Client: The target is ferrous iron transport protein A from Eubacteriales: MPLTMVNEGMQVVLLKINEEKKLKKRLQDLGLFDGVKFDVISNDMRGPFIINVMGSKLVLDRGTAQKIIVREAR

The starting nanobody, numbered sequentially, is: EVQLVESGGGLVQAGGSLRLSCAASGRTGSILIMGWFRQAPGKERTFVARIVVSSGSTYYADSVKGRFTISRDNAKNTVYLQMNSLKPEDTAIYYCAAQARTRRGEMDQYWGQGTQVTVSS

The two are predicted to dock like this:
């Protein structure tokens, strides 16, 4: 499911990035590879989308977050 | 499976420097991210720095930016943390961490045993 559909406080696993090669590379350089686990810190419908990847917080615009496909971590 | 062993901790005066090392063994080719965390007495483990193996991109906690540098020696599967301008608040157990793919393609996180860093003033 798109990352934008995940509630705050949930841990997810990245499945794929639905985007052009350039954005995908930029996100991978930030540590977002398929199979990486991360936490959703903030999902305010009108504010920034914030995640925690290996203890560092990343701010994503919602358009970018919608292109990140995840599953909930077991 | 990935094993991580830290070294280089010790006692140092404020303003001094230390270099930590983390040697990875096992399925090292499956490692995508390596990093350092620290845990001060009575506190939760917090992020210090990470390096993305494929690109060499680095990221730091705000509290260590400009003072700490993470680097990697590809040939030795070893990550380093150069710590300069050390402060008493840097006192902690420093843990190496790696994110690596399992044989099933999932990502797991692996931890070392930790190395003590003590900064006296």
């Amino acid at each position: 499911m798109p990352l934008t559909m995940v509630n705050e406080g949930m841990q997810v696993v990245l499945l794929k990035i639905n985007e052009e090669k350039k954005l995908k590379k930029r996100l991978q350089d930030l540590g977002l590879f398929d199979g990486v686990k991360f936490d959703v810190i903030s999902n305010d419908m009108r504010g920034p989308f914030i995640i925690n990847v290996m203890g560092s917080k990343l701010v994503l615009d919602r358009g970018t977050a919608q292109k990140i496909i995840v599953r909930e971590a077991r | 499976e990935v094993q991580l062993v830290e070294s280089g901790g010790g006692l140092v005066q404020a303003g001094g420097s230390l270099r930590l090392s983390c040697a990875a063994s096992g399925r090292t080719g499956s490692i995508l991210i390596m990093g350092w965390f620290r845990q001060a007495p009575g506190k939760e483990r917090t992020f210090v720095a990470r390096i993305v193996v494929s690109s060499g991109s680095t990221y730091y906690a705000d509290s260590v930016k400009g003072r700490f540098t993470i680097s990697r020696d590809n040939a030795k599967n070893t990550v380093y943390l150069q710590m300069n301008s050390l402060k008493p608040e840097d006192t902690a157990i420093y843990y190496c961490a790696a994110q690596a793919r399992t044989r099933r393609g999932e990502m797991d996180q692996y931890w070392g045993q930790g190395t003590q860093v003590t900064v006296s003033s």

Consultant: All structures and outcomes here are model predictions, untested by experiment.

Client: What does R50->Y/S57->Q do to the nanobody?

Consultant: Its R50, in CDR2, hydrogen-bonds to the target's S56 and the backbone of L30 and V53, and rests against M54. Its S57 only grazes the target's D29. The pair is predicted to bind worse. No reliable pose emerges, but losing arginine's hydrogen bonds is a plausible cause.

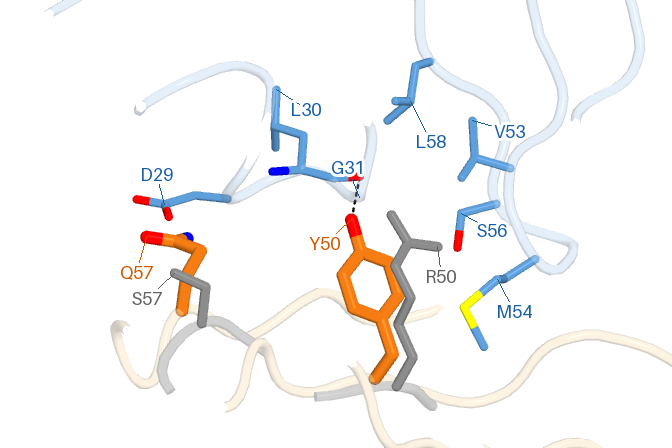
R50->Y/S57->Q near target D29, L30, V53 and M54, with old side chains gray, new ones orange and target residues blue. The close-ups each come from a single predicted structure, whose polar contacts are dashed; only those that persist from model to model count as bonds in the text.

Client: And E106->Q?

Consultant: E106, in CDR3, has no lasting contact with the target. Computed binding is essentially unchanged. Glutamine makes none either, so this charge seems to matter little. The parent sequence stays.

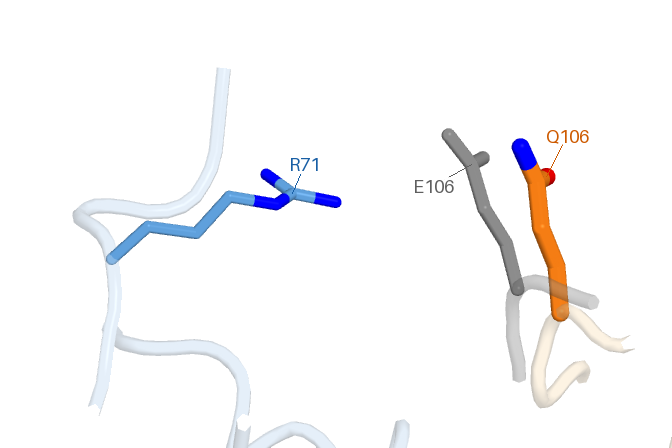
E106->Q with target R71.

Client: What about R50->H on its own?

Consultant: This replaces the same hydrogen-bonding arginine, and the calculation disfavors it. The pose is uncertain. Histidine is shorter and mostly neutral, so it probably cannot span the target backbone carbonyls that arginine reaches.

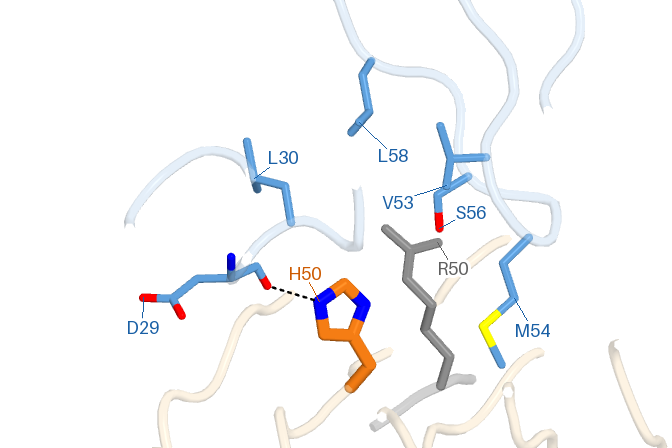
R50->H near target L30, V53, M54 and S56.

Client: How does Y59->R/M107->Q fare?

Consultant: Y59, in CDR2, hydrogen-bonds to the target's D29 backbone and leans on L30, while M107, in CDR3, covers the target's G35 and V36. Computed binding goes down, with no dependable pose. Both mutations put polar groups against nonpolar surface, and either could be responsible.

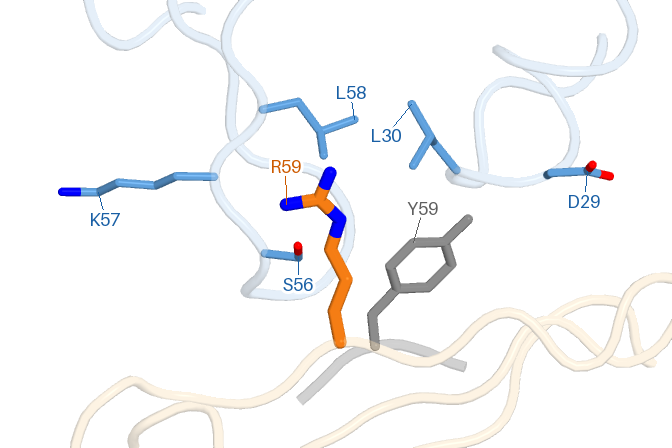
Y59->R near target D29, L30 and L58.

Client: Next is Y59->F/R101->K.

Consultant: Along with that tyrosine, this changes R101 in CDR3, which forms a salt bridge and a backbone hydrogen bond with the target's D34. The pair is predicted to be harmless, though it is not kept. F59 retains the L30 contact without the hydrogen bond, and K101 only brushes D34, suggesting that neither the hydroxyl nor the salt bridge is essential.

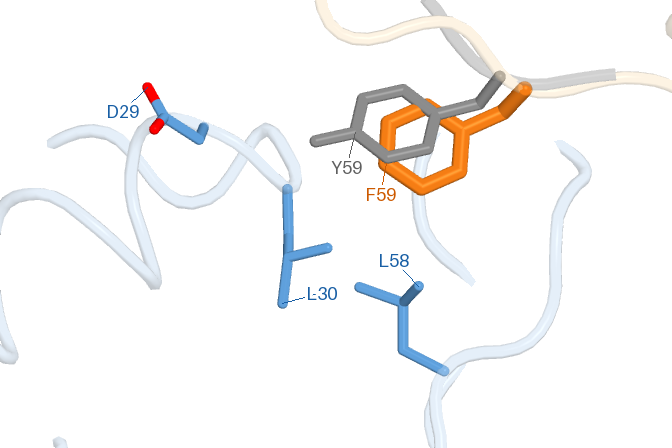
Y59->F beside target D29, L30 and L58.

Client: And L32->P/Y59->M?

Consultant: L32, in CDR1, lies against the target's F33, and Y59 against its D29 and L30. The calculation is about neutral, so the parent sequence stands. P32 still meets F33, while M59 shifts to the target's S56 and L58. The binder's S57 and Q99 gain hydrogen bonds as R50 loses its hold on V53 and M54, so the changes may cancel.

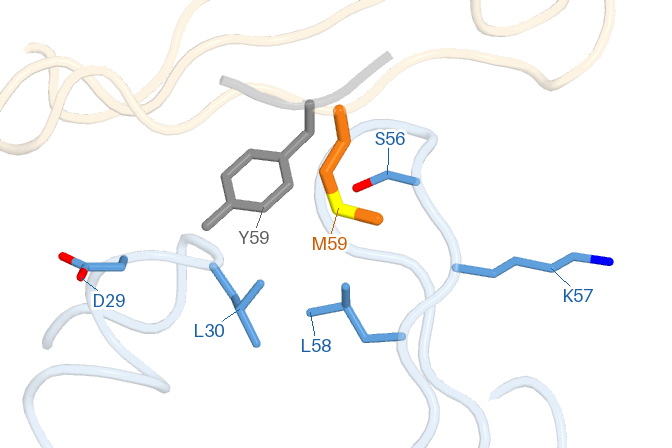
Y59->M near target L30, S56 and L58.

Client: What happens with G105->L/M107->I?

Consultant: G105, in CDR3, has no stable contact, and M107 sits on the target's G35 and V36. This round is favored by the calculation and becomes the parent sequence. L105 reaches the target's L15, D34 and G35, and I107 keeps methionine's partners. Added nonpolar burial is the likely reason, although neither mutation is assessed alone.

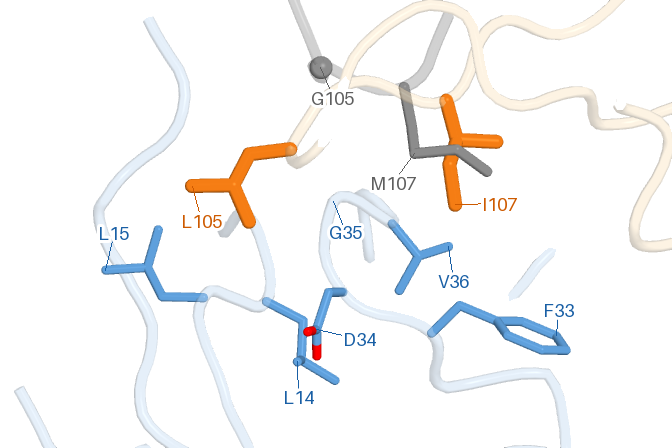
G105->L/M107->I against target L15, D34, G35 and V36.

Client: What about I33->Y/R50->Y?

Consultant: I33, in CDR1, nestles among the target's G31, F33 and M54, and R50 bonds to its L30, V53 and S56. Computed binding falls sharply, leaving no trustworthy pose. Two bulky rings may crowd this patch, besides removing arginine's hydrogen bonds.

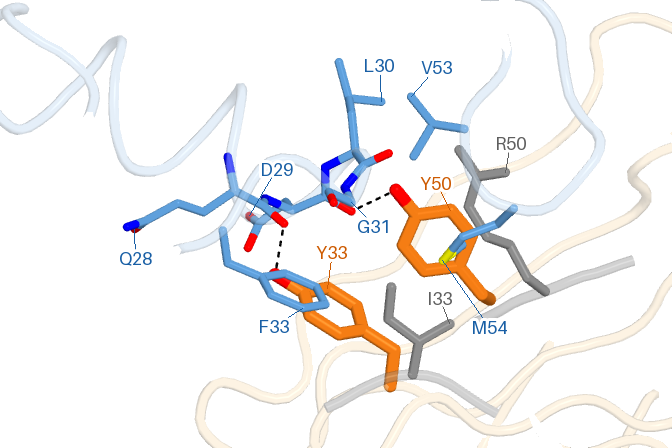
I33->Y/R50->Y around target L30, G31, F33 and M54.

Client: And S55->D?

Consultant: In the current parent sequence, S55 of CDR2 hydrogen-bonds to the target's D29. The mutation is predicted to be harmful. D55 gains a salt bridge with the target's K25 but sits close to the negative D29, and the binder's R50 loses both backbone bonds. Repulsion probably outweighs the new pairing.

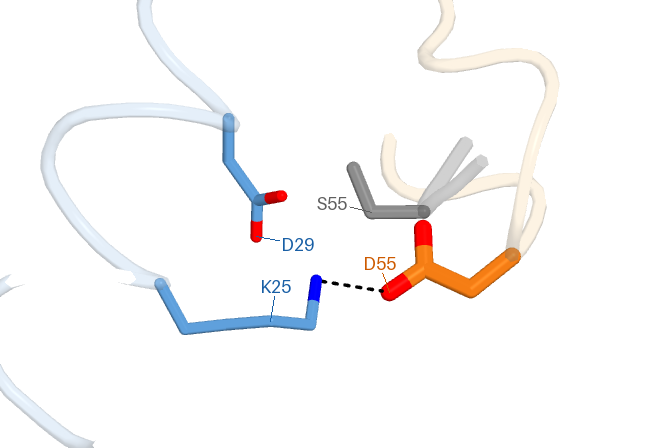
S55->D with target K25 and D29.

Client: How about V52->F?

Consultant: V52, in CDR2, touches the target's F33. Phenylalanine is predicted to bind worse. It touches more of the target, D29, L30 and G31 as well as F33, but the binder's F47 loses G55 and R50 loses its V53 bond. The ring may wedge its neighbors out of place.

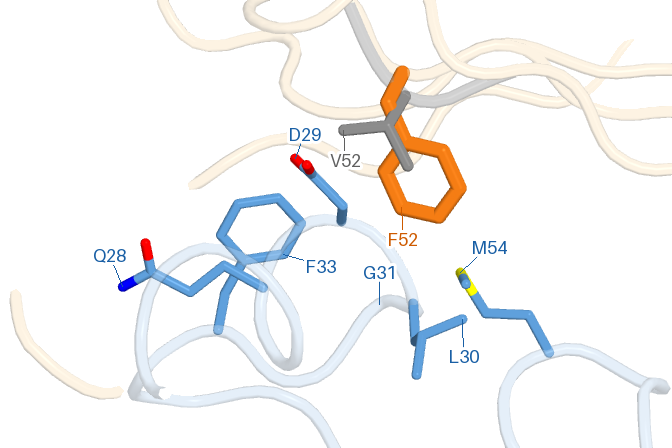
V52->F near target D29, L30, G31 and F33.

Client: What does Y59->F do alone?

Consultant: Y59 now simply rests on the target's L30. Computed binding hardly moves, and the parent sequence is retained. F59 keeps that contact, again suggesting a dispensable hydroxyl, although the binder's S55 loses its bond to D29.

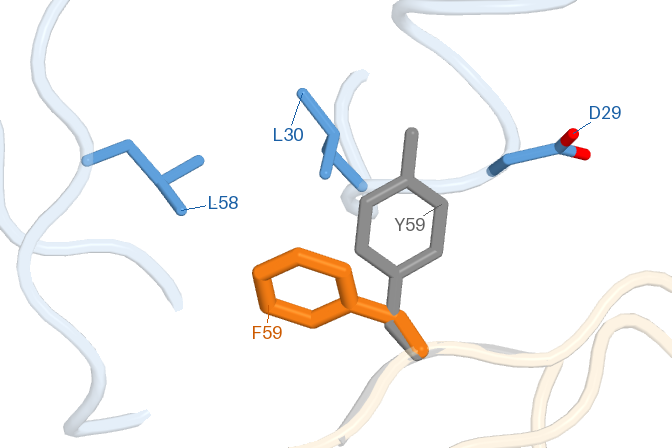
Y59->F near target L30, with the old binder laid onto the new pose.

Client: And L32->V/R101->Y?

Consultant: L32 contacts the target's F33, and R101 bonds to its D34 backbone. The calculation disfavors the pair. Both interactions survive, and the binder's E106 gains a salt bridge with the target's R71. However, L105 slips off L15 and D34, and R50 loses its V53 bond, which may explain the decline.

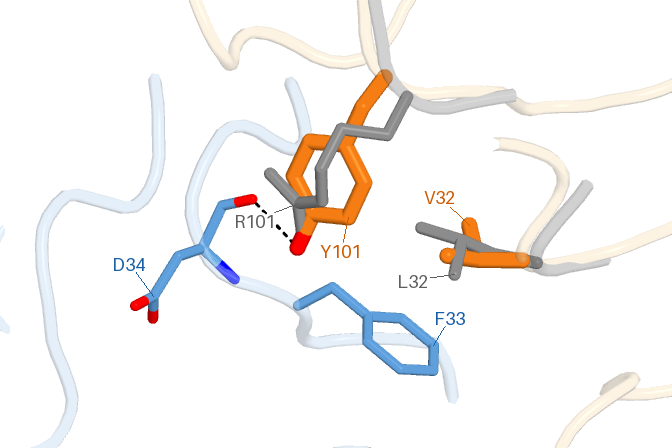
L32->V/R101->Y beside target F33 and D34.

Client: Next is S57->G/R101->N.

Consultant: S57 skims the target's D29, and R101 holds the D34 backbone. This is predicted to bind far worse, and no credible pose remains. Asparagine may be too short to reach D34, or glycine may loosen CDR2.

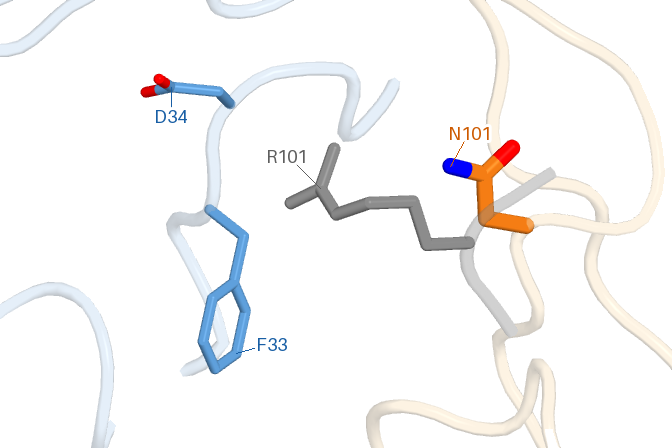
R101->N near target F33 and D34.

Client: What about S55->A/R104->S?

Consultant: S55 bonds to the target's D29, while R104, in CDR3, barely reaches its D34. The pair is predicted to be harmless but is not adopted. A55 lies against D29, and the binder's S57 bonds to that residue's backbone. S104 makes no lasting contact, and L105 loses its packing. The contacts don't clearly explain the even result.

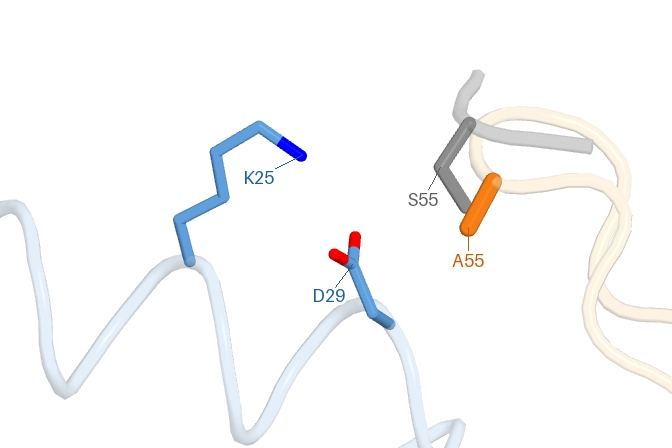
S55->A with target K25 and D29.

Client: And T102->V/Q109->M?

Consultant: Both are in CDR3, where T102 has no steady partner and Q109 just brushes the target's M54. Computed binding goes up, making this the parent sequence. M109 settles against M54 and V102 stays out of contact, while R50's bond to V53 drops out. Better nonpolar packing on M54 is plausible, but a contribution from V102 cannot be excluded.

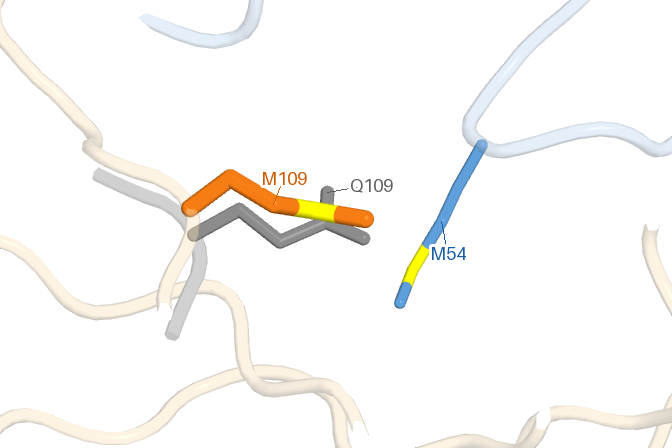
Q109->M beside target M54.

Client: How does Y59->E fare?

Consultant: It replaces the ring resting on the target's L30. The mutation is predicted to be helpful and joins the parent sequence. E59 only grazes the target's L30 and S56. The binder's S57 gains a bond to the D29 backbone, and R50 loses its bond to S56. That S57 bond also appears in neutral rounds, so the contacts leave the gain unexplained.

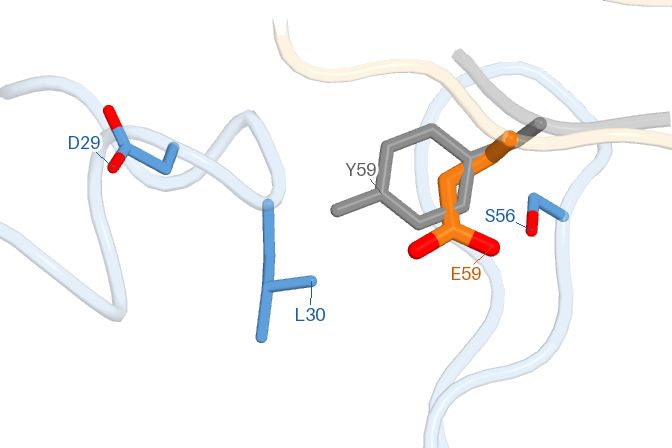
Y59->E near target D29, L30 and S56.

Client: What about R50->G/I107->F?

Consultant: In this parent sequence, R50 bonds to the target's L30 and V53 backbone and touches M54, and I107 covers G35 and V36. The calculation strongly disfavors the pair and gives no reliable pose. Glycine removes arginine's bonds altogether, and phenylalanine may be too large for its spot.

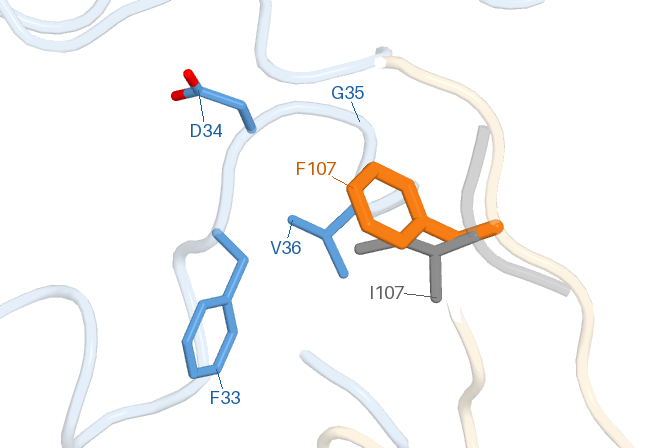
I107->F near target G35 and V36, with the variant laid onto the earlier design's pose.

Client: And S55->K/L105->H?

Consultant: S55 bonds to the target's D29, and L105 spans its L15, D34 and G35. Computed binding drops steeply. K55 touches D29 but approaches the target's positive K25, H105 keeps only L15, and the binder's V52 loses D29. Repulsion and lost packing probably both contribute.

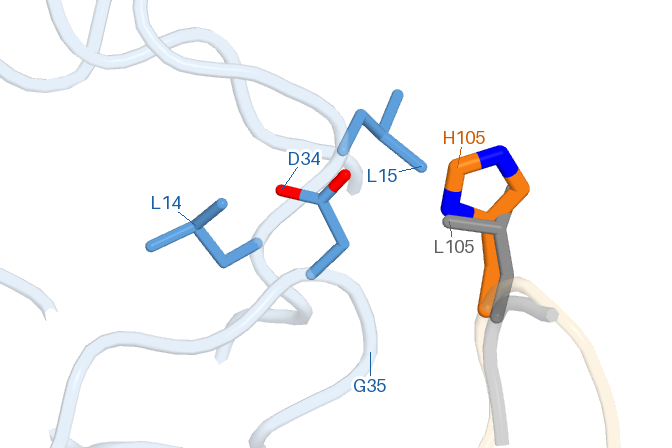
L105->H near target L15, D34 and G35.

Client: What does I107->L/M109->K do?

Consultant: I107 sits on the target's G35 and V36, and M109 on its M54. The pair is predicted to bind much worse, with no dependable pose. Lysine would bring a charge against nonpolar M54, and leucine's different branching may also fit poorly.

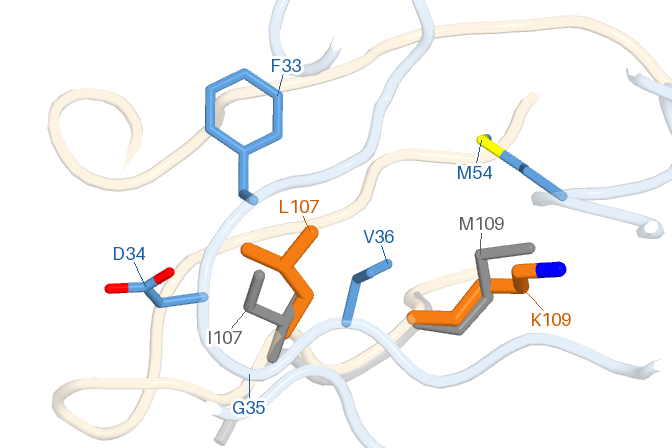
I107->L/M109->K near target G35, V36 and M54, with the variant laid onto the earlier design's pose.

Client: Which design comes out best overall?

Consultant: The one carrying Y59->E/T102->V/G105->L/M107->I/Q109->M: EVQLVESGGGLVQAGGSLRLSCAASGRTGSILIMGWFRQAPGKERTFVARIVVSSGSTEYADSVKGRFTISRDNAKNTVYLQMNSLKPEDTAIYYCAAQARVRRLEIDMYWGQGTQVTVSS

It is predicted to bind far better than the starting nanobody, with moderate confidence in its modelled interface.

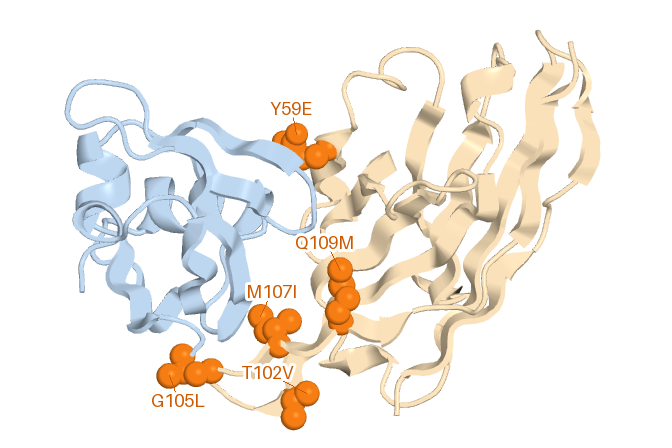
The final complex, with the target pale blue, the binder pale orange and side chains differing from the start as orange spheres.

Client: So what does this target want from a binder?

Consultant: The predictions favor nonpolar packing around backbone hydrogen bonds. Binder R50 reaches the target's L30 and V53 backbone, and every round replacing it is disfavored. L32, I33 and V52 surround the target's F33, while I33, F37, Q99 and M109 meet M54, and F47 covers G55 and S56. In CDR3, the favored combinations place leucine at 105 and isoleucine at 107 along the target's L15 and D34 to V36, and methionine at 109.

Position 101 appears to suit a long, positive side chain near the target's D34. Position 55, between the target's K25 and D29, suits a small neutral one. Position 59 tolerates several side chains, with glutamate favored.

The calculations argue against either charge at 55 and an aromatic ring at 52. Less certainly, since the evidence comes from paired mutations, they also discourage large rings at 33 and 107 and polar or charged replacements at 105, 107 and 109.